The target is the beta subunit of phenylalanine-tRNA ligase from the Parcubacteria group, possibly a single domain of it. Its binding site consists mostly of loops, with a few strand and helix residues, and mixes hydrophobic patches, exposed backbone and acidic side chains.

Target sequence: MWNLLKIFHKKNDHLAGNRFPLVVVGQIIEIKKHPEADKLTIVKVDIGDKQLDIVCGANNIEVGQFVPVALEGAHLPSGVVISSKEIRGQISKGMLCSAQELGLGEDHEGIMILDKSIVKQPGQSLDSYLNNK

The binder is a nanobody, numbered sequentially along its chain rather than by an antibody scheme.

Starting sequence: QVQLQESGGGLVQPGGSLRLSCAASGLIFSSYFASWYRQAPGKERELVATTYPNPSLKQYADSVKGRFTISRDNAKNTVSLQMNSLKPEDTAVYYCNLRGLVSLGGDEYWGQGTQVTVSS

Backbone model:
């Protein structure tokens, strides 16, 4: 029984695995319109020990939600590499991620919304969140 | 501005092969998800294959697994679809699709399509 759970987990690792260094759970605390881009917002995200401003083009997010936050230097399984960037005059300190961008599935219609009943705190690793499911 | 140039469609007998190619300009190709879609007469457009910014990560529709191979060349800004063991049911217009990161608004671009006809 313990071995069956471990075997099942390994059978699914080919989908990009559960190893997401520099990807953490963040809580959205503020959403503002981007002053220079109508389709973009500036999202303030709490990652536990600090807050980051992140430019985002998704329209499926709300204040209070928990989301995967890729920090500067993250190399996502999809091949996306994260850096702090200026986007139309605003500094973005990371990226909010879709499931497809994380290699967790084909959903690309919006940011992956995490189940708040499973989240332990802002700033926990995404790997820790996924292991508690 | 952004341009997608498709090539490689045509007429082929069952069991034959074709290679589709799509060249992109006017964008940072390496950050885009690149896909081929197809639409047969009277049917909805369907996803055929996707290649990720990581070229080794790919996904295929069940109906083409083992017969079709998607690939990308980030240095040449191209995505290709090698189609082997073609069947009459593969007859469709094939469309190149590029889709950007959700965090940047998820820009999406479509080619004009290239006809593939599999007929004896």
């Amino acid at each position: 029984m313990w071995n069956l759970l471990k075997i099942f987990h390994k059978k699914n690792d080919h989908l990009a695995g559960n190893r997401f260094p520099l990807v953490v759970v963040g809580q959205i605390i503020e959403i503002k319109k981007h002053p220079e881009a109508d389709k973009l917002t500036i999202v303030k995200v709490d990652i536990g020990d600090k807050q980051l401003d992140i430019v985002c083009g998704a329209n499926n997010i709300e204040v209070g939600q928990f989301v995967p936050v890729a920090l500067e230097g993250a190399h996502l399984p999809s091949g996306v590499v994260i850096s702090s960037k200026e986007i139309r005059g605003q500094i973005s300190k990371g990226m909010l991620c879709s499931a497809q961008e994380l290699g967790l599935g084909e959903d690309h219609e919006g940011i992956m919304i995490l189940d708040k009943s499973i989240v332990k705190q802002p700033g926990q690793s995404l790997d820790s969140y996924l292991n508690n499911k | 501005q952004v341009q997608l140039q498709e090539s490689g469609g045509g007429l082929v007998q069952p069991g034959g092969s074709l290679r589709l190619s799509c060249a992109a300009s006017g964008l940072i190709f390496s950050s885009y998800f690149a896909s081929w879609y197809r639409q047969a007469p009277g049917k909805e457009r369907e996803l055929v294959a996707t290649t990720y910014p990581n070229p080794s990560l790919k996904q295929y529709a069940d109906s083409v697994k083992g017969r079709f191979t998607i690939s990308r060349d980030n240095a040449k800004n191209t995505v290709s679809l090698q189609m082997n063991s073609l069947k009459p049911e593969d007859t469709a217009v094939y469309y190149c699709n590029l889709r950007g990161l959700v965090s940047l608004g998820g820009d999406e671009y479509w080619g004009q399509g290239t006809q593939v006809t599999v007929s004896s």

All structures and binding outcomes here come from calculation, not experiment. Each candidate is built on the working design, the best so far, and compared with it.

Q: What does F33->W do in CDR1?

A: Predicted binding is essentially unchanged. Tryptophan keeps phenylalanine's contacts with target S78, Q100 and E101 and also reaches V80, while binder Q59 loses touch with target E106. F33 stays.

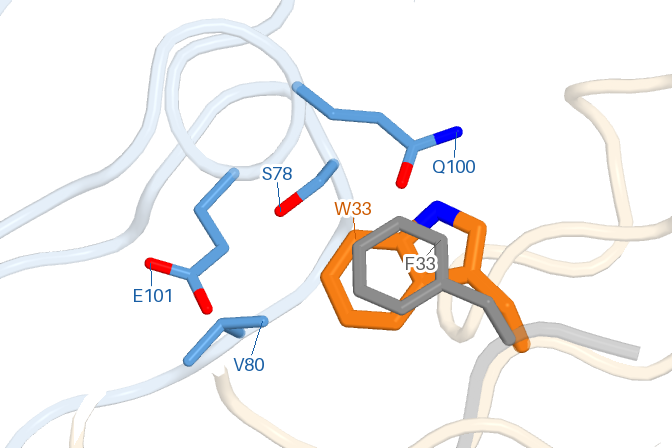
F33->W beside target S78, V80, Q100 and E101, with the old side chain gray, the new one orange and target residues blue. Each close-up shows one of several predicted models, with close polar atoms joined by dashes; a bond that most other predictions lack is treated as absent in the text.

Q: How does P53->L in CDR2 fare?

A: It ranks higher and becomes the working design. Proline rested only against target G79. Leucine adds V80 and a backbone hydrogen bond with S78. Both may help: leucine offers more hydrophobic reach and, unlike proline, a backbone NH.

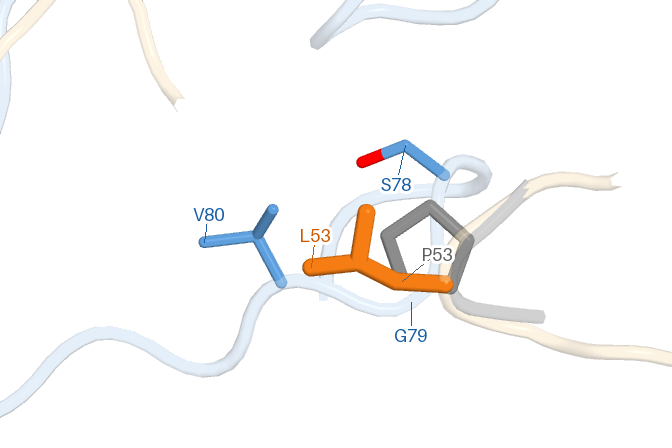
P53->L with target S78, G79 and V80.

Q: What about Y52->S, next door?

A: The predicted effect is neutral. Tyrosine lies against target S78 and Q100 and hydrogen-bonds to E106. Serine keeps only S78 but bonds to its backbone, which may compensate. Y52 is retained.

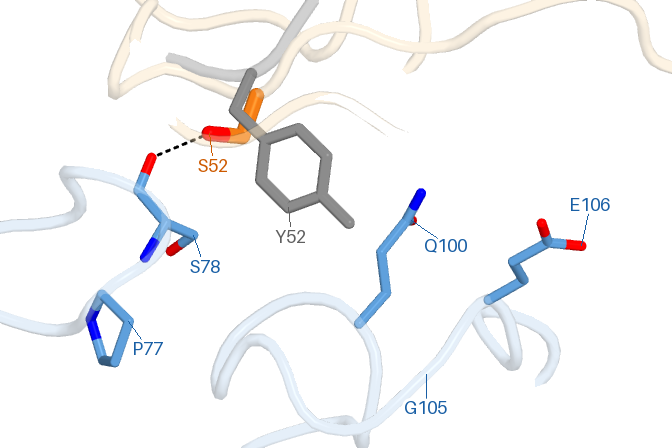
Y52->S among target S78, Q100 and E106.

Q: What happens with L101->E and S103->D together in CDR3?

A: Predicted binding is sharply reduced, and the candidate is dropped. Binder L101 touched target V80 and E101, while S103 touched M95 and made a backbone bond with G57. The new complex cannot be modelled reliably. Two added negative charges may suit this hydrophobic and acidic surface poorly, but neither can be blamed alone.

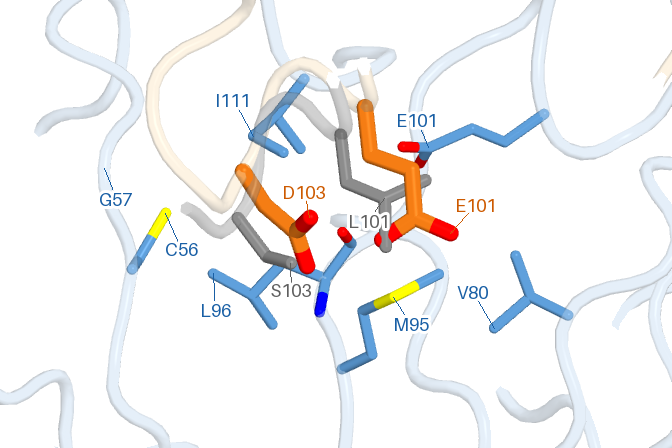
L101->E and S103->D near target G57, V80, M95 and E101.

Q: How does Y52->R compare?

A: It ranks far lower, so tyrosine stays. No dependable binding arrangement emerges, leaving it unclear what becomes of the contacts with target S78, Q100 and E106.

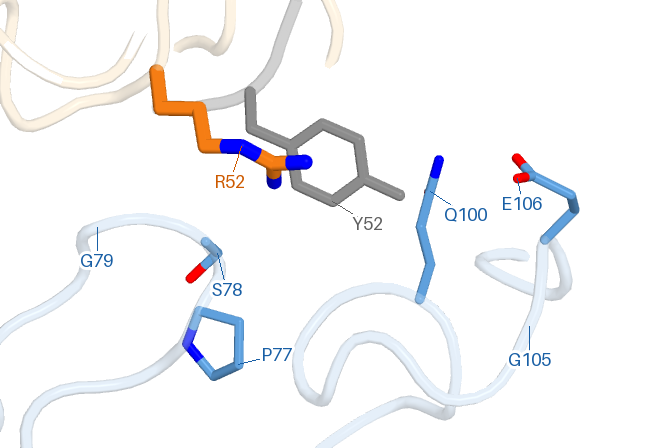
Y52->R near target S78, Q100 and E106.

Q: What follows from L101->I in CDR3?

A: The replacement is computed to be unfavorable, and leucine remains. Isoleucine keeps target V80 and E101 and adds M95, while binder S103 gains a hydrogen bond to the backbone of target L96. These gains do not explain the decline; branching close to the backbone may fit the loop less well.

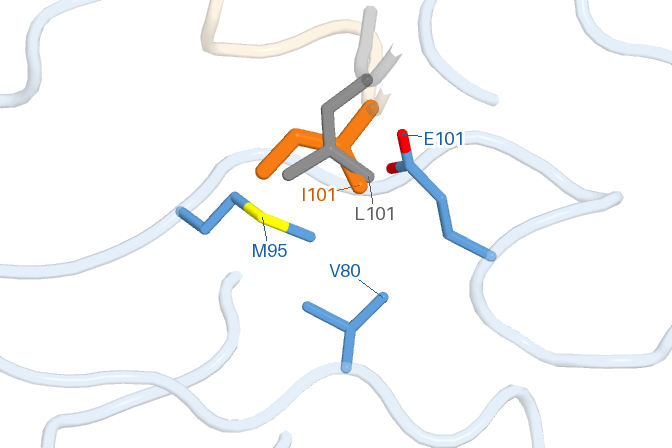
L101->I with target V80, M95 and E101.

Q: What is the effect of Y52->H?

A: Predicted binding is about the same. Histidine touches target S78 but gives up Q100 and the hydrogen bond to E106. Binder Q59 now bonds to E106 instead, possibly offsetting the loss. The working design keeps Y52.

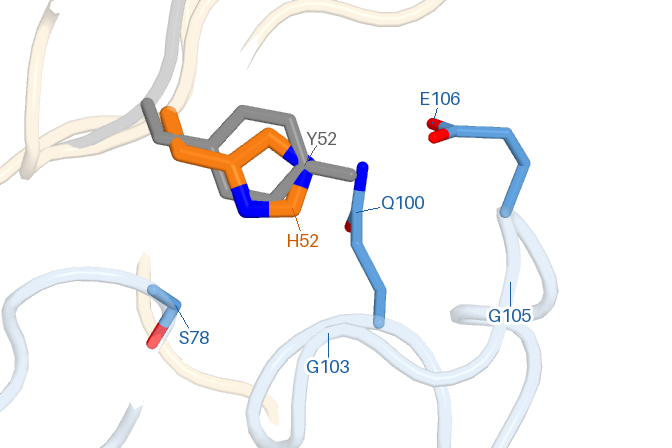
Y52->H beside target S78, Q100 and E106.

Q: Where does V102->L in CDR3 rank?

A: Higher, and it is carried forward. Valine touched target A58, S98, H108 and G110. Leucine lies against E101 and G110, keeps the backbone hydrogen bond to E101, and takes over binder S103's backbone bond with target G57. Binder T50 also meets target E106. The longer side chain may seat the loop better.

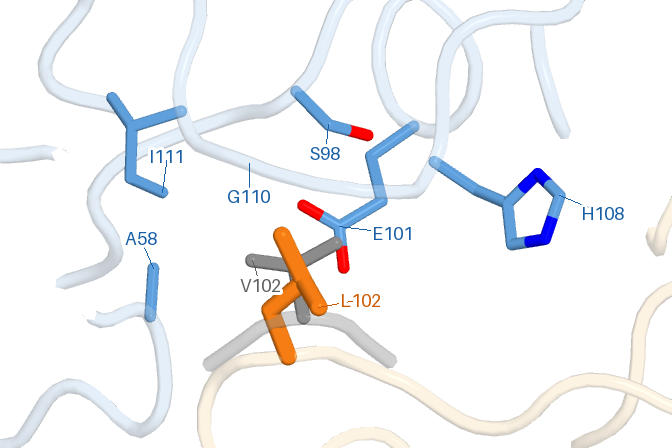
V102->L among target A58, S98, E101, H108 and G110.

Q: What does the calculation make of Y52->F?

A: It is disfavored, and Y52 stays. The ring still meets target S78 and Q100, but G103 is lost, as are hydrogen bonds to E106 and the G105 backbone. Binder T50 and Q59 also lose E106. Since serine and histidine were tolerated, the position may need a polar group rather than tyrosine specifically.

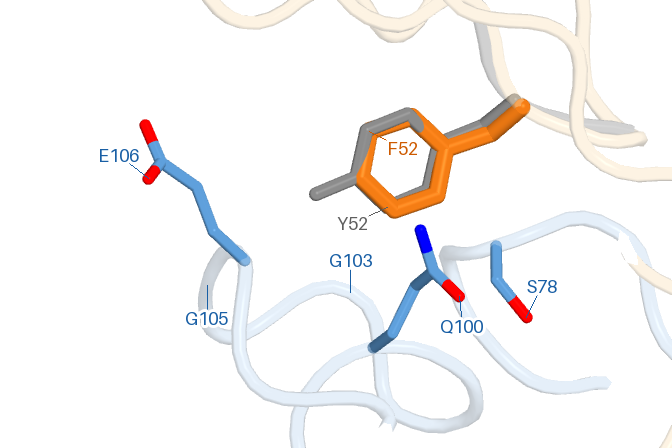
Y52->F with target S78, Q100, G103, G105 and E106.

Q: What comes of Q59->H in CDR2 with L102->W in CDR3?

A: Predicted binding is improved, and both enter the working design. Histidine touches target E106 as glutamine did, though binder T50 loses that contact. Tryptophan keeps the backbone bonds to target G57 and E101, spreads across G57, A58 and H108 through I111, and hydrogen-bonds to the H108 backbone. Its broad ring and NH plausibly suit these glycine-containing loops, but the pair shares the credit.

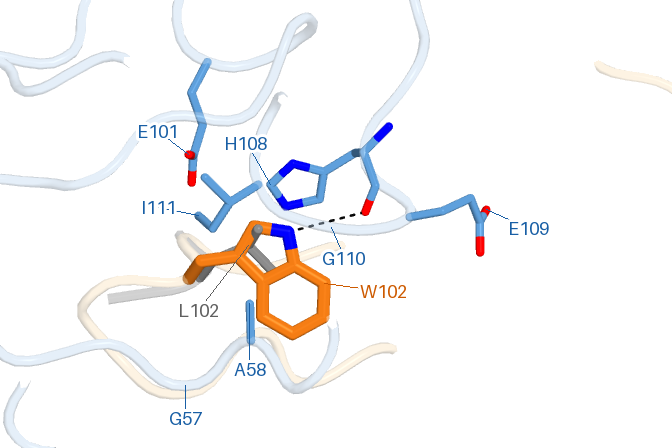
L102->W among target G57, A58, E101 and H108 through I111.

Q: How does L57->F in CDR2 turn out?

A: The ranking hardly moves. Leucine only grazes target P77 and S78, whereas phenylalanine rests against P77 and G103. Added contact here brings no clear predicted benefit, so L57 remains.

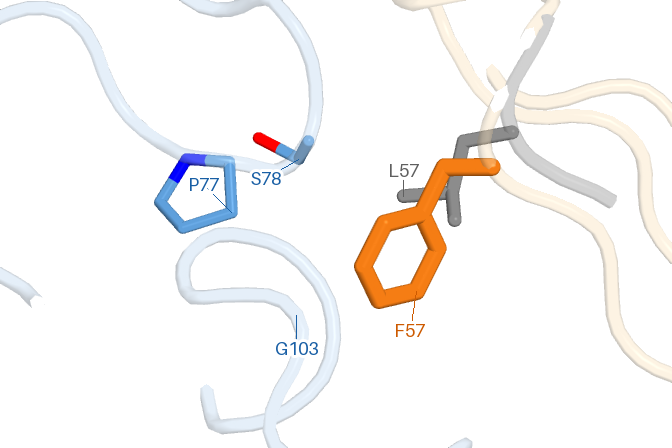
L57->F near target P77, S78 and G103.

Q: And Y52->W combined with S103->D?

A: The predicted effect is negative, and neither is kept. Tryptophan still touches target S78 and Q100 and bonds to the Q100 backbone, but meets E106 without a hydrogen bond. Aspartate keeps M95 and adds I87 and a salt bridge with K85. Binder F33 trades target S78 for H108. With so many gains, the contacts leave the decline unexplained.

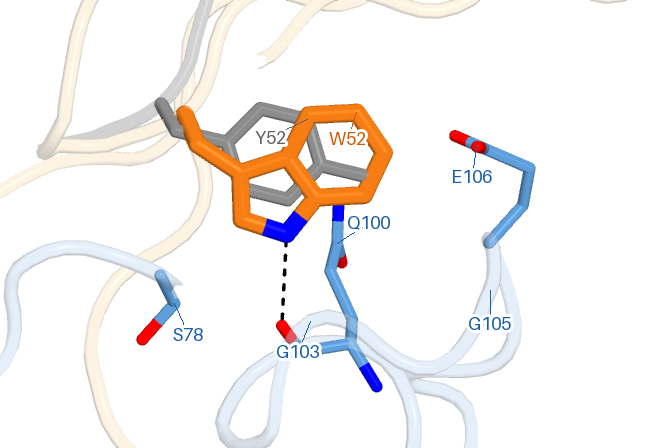
Y52->W with target S78, Q100 and E106.

Q: What does Y52->R do now that H59 and W102 are present?

A: It is again strongly disfavored by the calculation and is discarded. Arginine forms a salt bridge with target E106 but loses tyrosine's packing against S78 and Q100. Pairing charges apparently cannot make up for a long, flexible side chain that fits poorly.

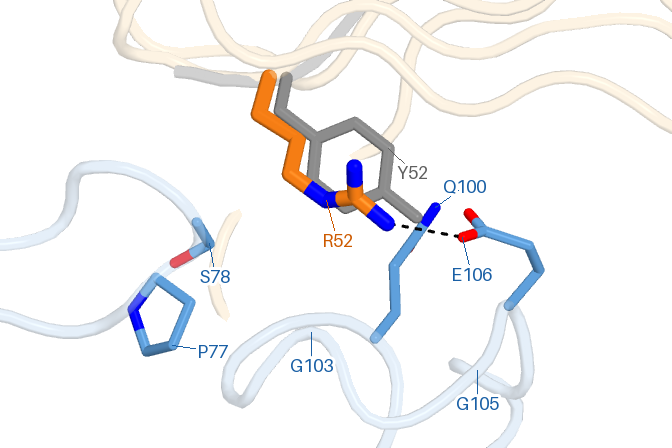
Y52->R among target S78, Q100 and E106.

Q: How do L53->I in CDR2 and G105->S in CDR3 fare together?

A: The candidate ranks lower and is set aside. Isoleucine keeps target G79 and the S78 backbone bond but loses V80. Serine, like glycine, only brushes the target around L40 and G57. Binder L104 gains a backbone bond with target G57, while framework L47 loses E106. Losing V80 could matter, though neither replacement is tested alone.

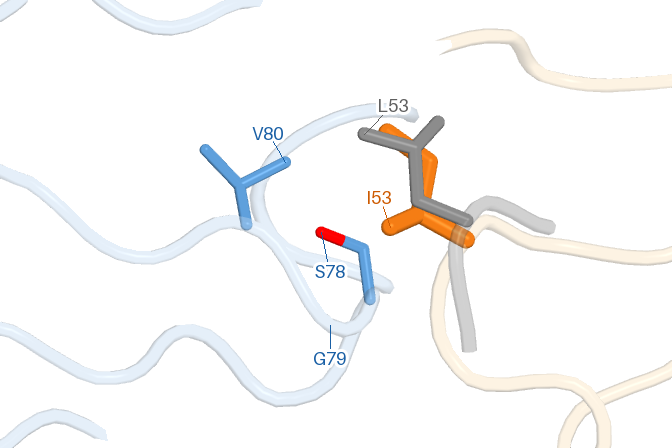
L53->I beside target S78, G79 and V80.

Q: What about F33->Y in CDR1 with S103->G in CDR3?

A: Predicted binding is greatly reduced, so both are dropped. F33 lay against target S78, Q100 and E101, and S103 against M95. The calculation finds no trustworthy placement for this candidate, so the added hydroxyl and the more flexible loop cannot be judged separately.

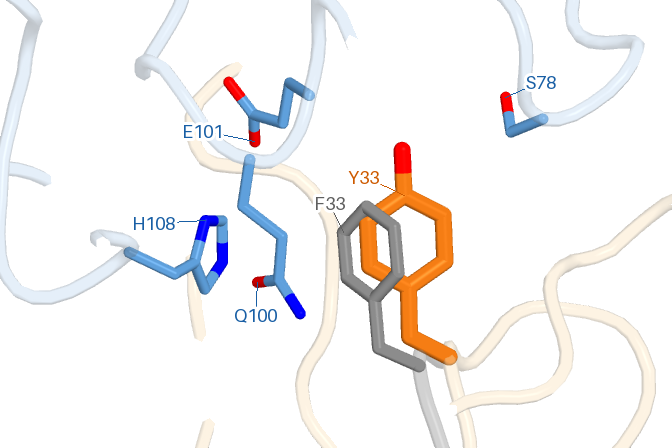
F33->Y near target S78, Q100, E101 and H108.

Q: What results from L57->R in CDR2 with W102->I in CDR3?

A: The pair is computed to be unfavorable and is not kept. Arginine gains packing on target P77 and a hydrogen bond to the G103 backbone. Isoleucine retains A58, G110, I111 and the backbone bonds to G57 and E101, but loses H108 and E109. Binder R99 gains a bond to target H108 as G100 loses one. The smaller footprint at 102 is a plausible, but not isolated, cause.

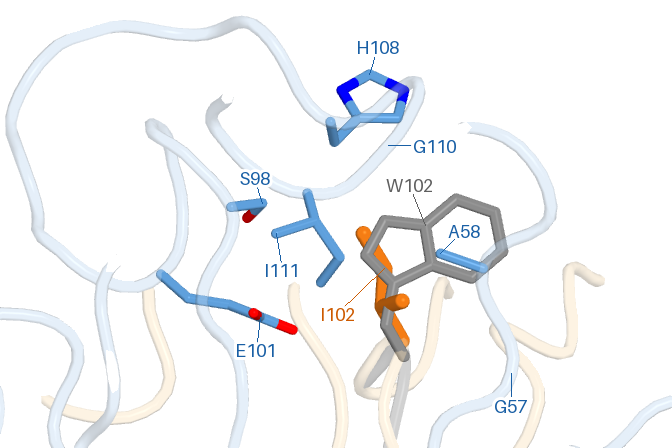
W102->I among target G57, A58, E101, H108, G110 and I111.

The best design overall carries P53->L, Q59->H and V102->W, the last by way of leucine. It ranks far above the start, and its interface is predicted with confidence.

Final sequence: QVQLQESGGGLVQPGGSLRLSCAASGLIFSSYFASWYRQAPGKERELVATTYLNPSLKHYADSVKGRFTISRDNAKNTVSLQMNSLKPEDTAVYYCNLRGLWSLGGDEYWGQGTQVTVSS

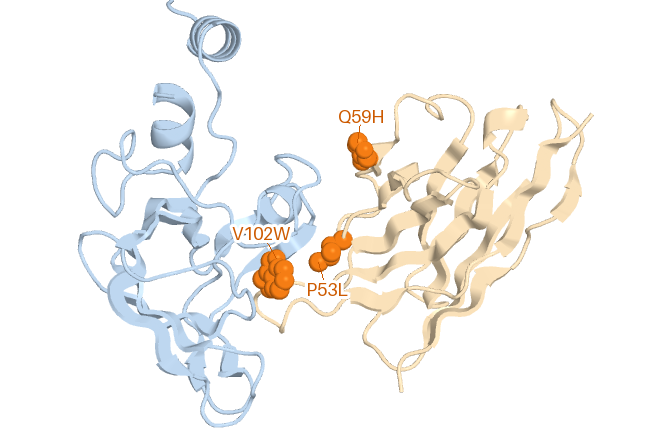
The final complex, with the target pale blue, the binder pale orange and side chains that differ from the start as orange spheres.

For this target, the predictions favor hydrophobic side chains supported by backbone hydrogen bonds. Binder position 102 does best with a large residue, leucine over valine and tryptophan in the top design, lying between target G57 and the H108 to I111 loop. Leucines at binder 53 and 101 cover target V80, and F33 rests against S78, Q100 and E101. Position 52 favors an uncharged residue with a polar group, such as tyrosine, serine or histidine, and in the final model Y52 and H59 both meet target E106. Binder R99 and D107 add salt bridges to target E109 and K39, though neither position was varied.

The predictions argue against arginine or phenylalanine at binder 52, isoleucine at 101, and paired acids at 101 and 103. Larger aromatics at 33 or 57 offer no clear gain, and an extra contact or salt bridge does not by itself improve predicted binding.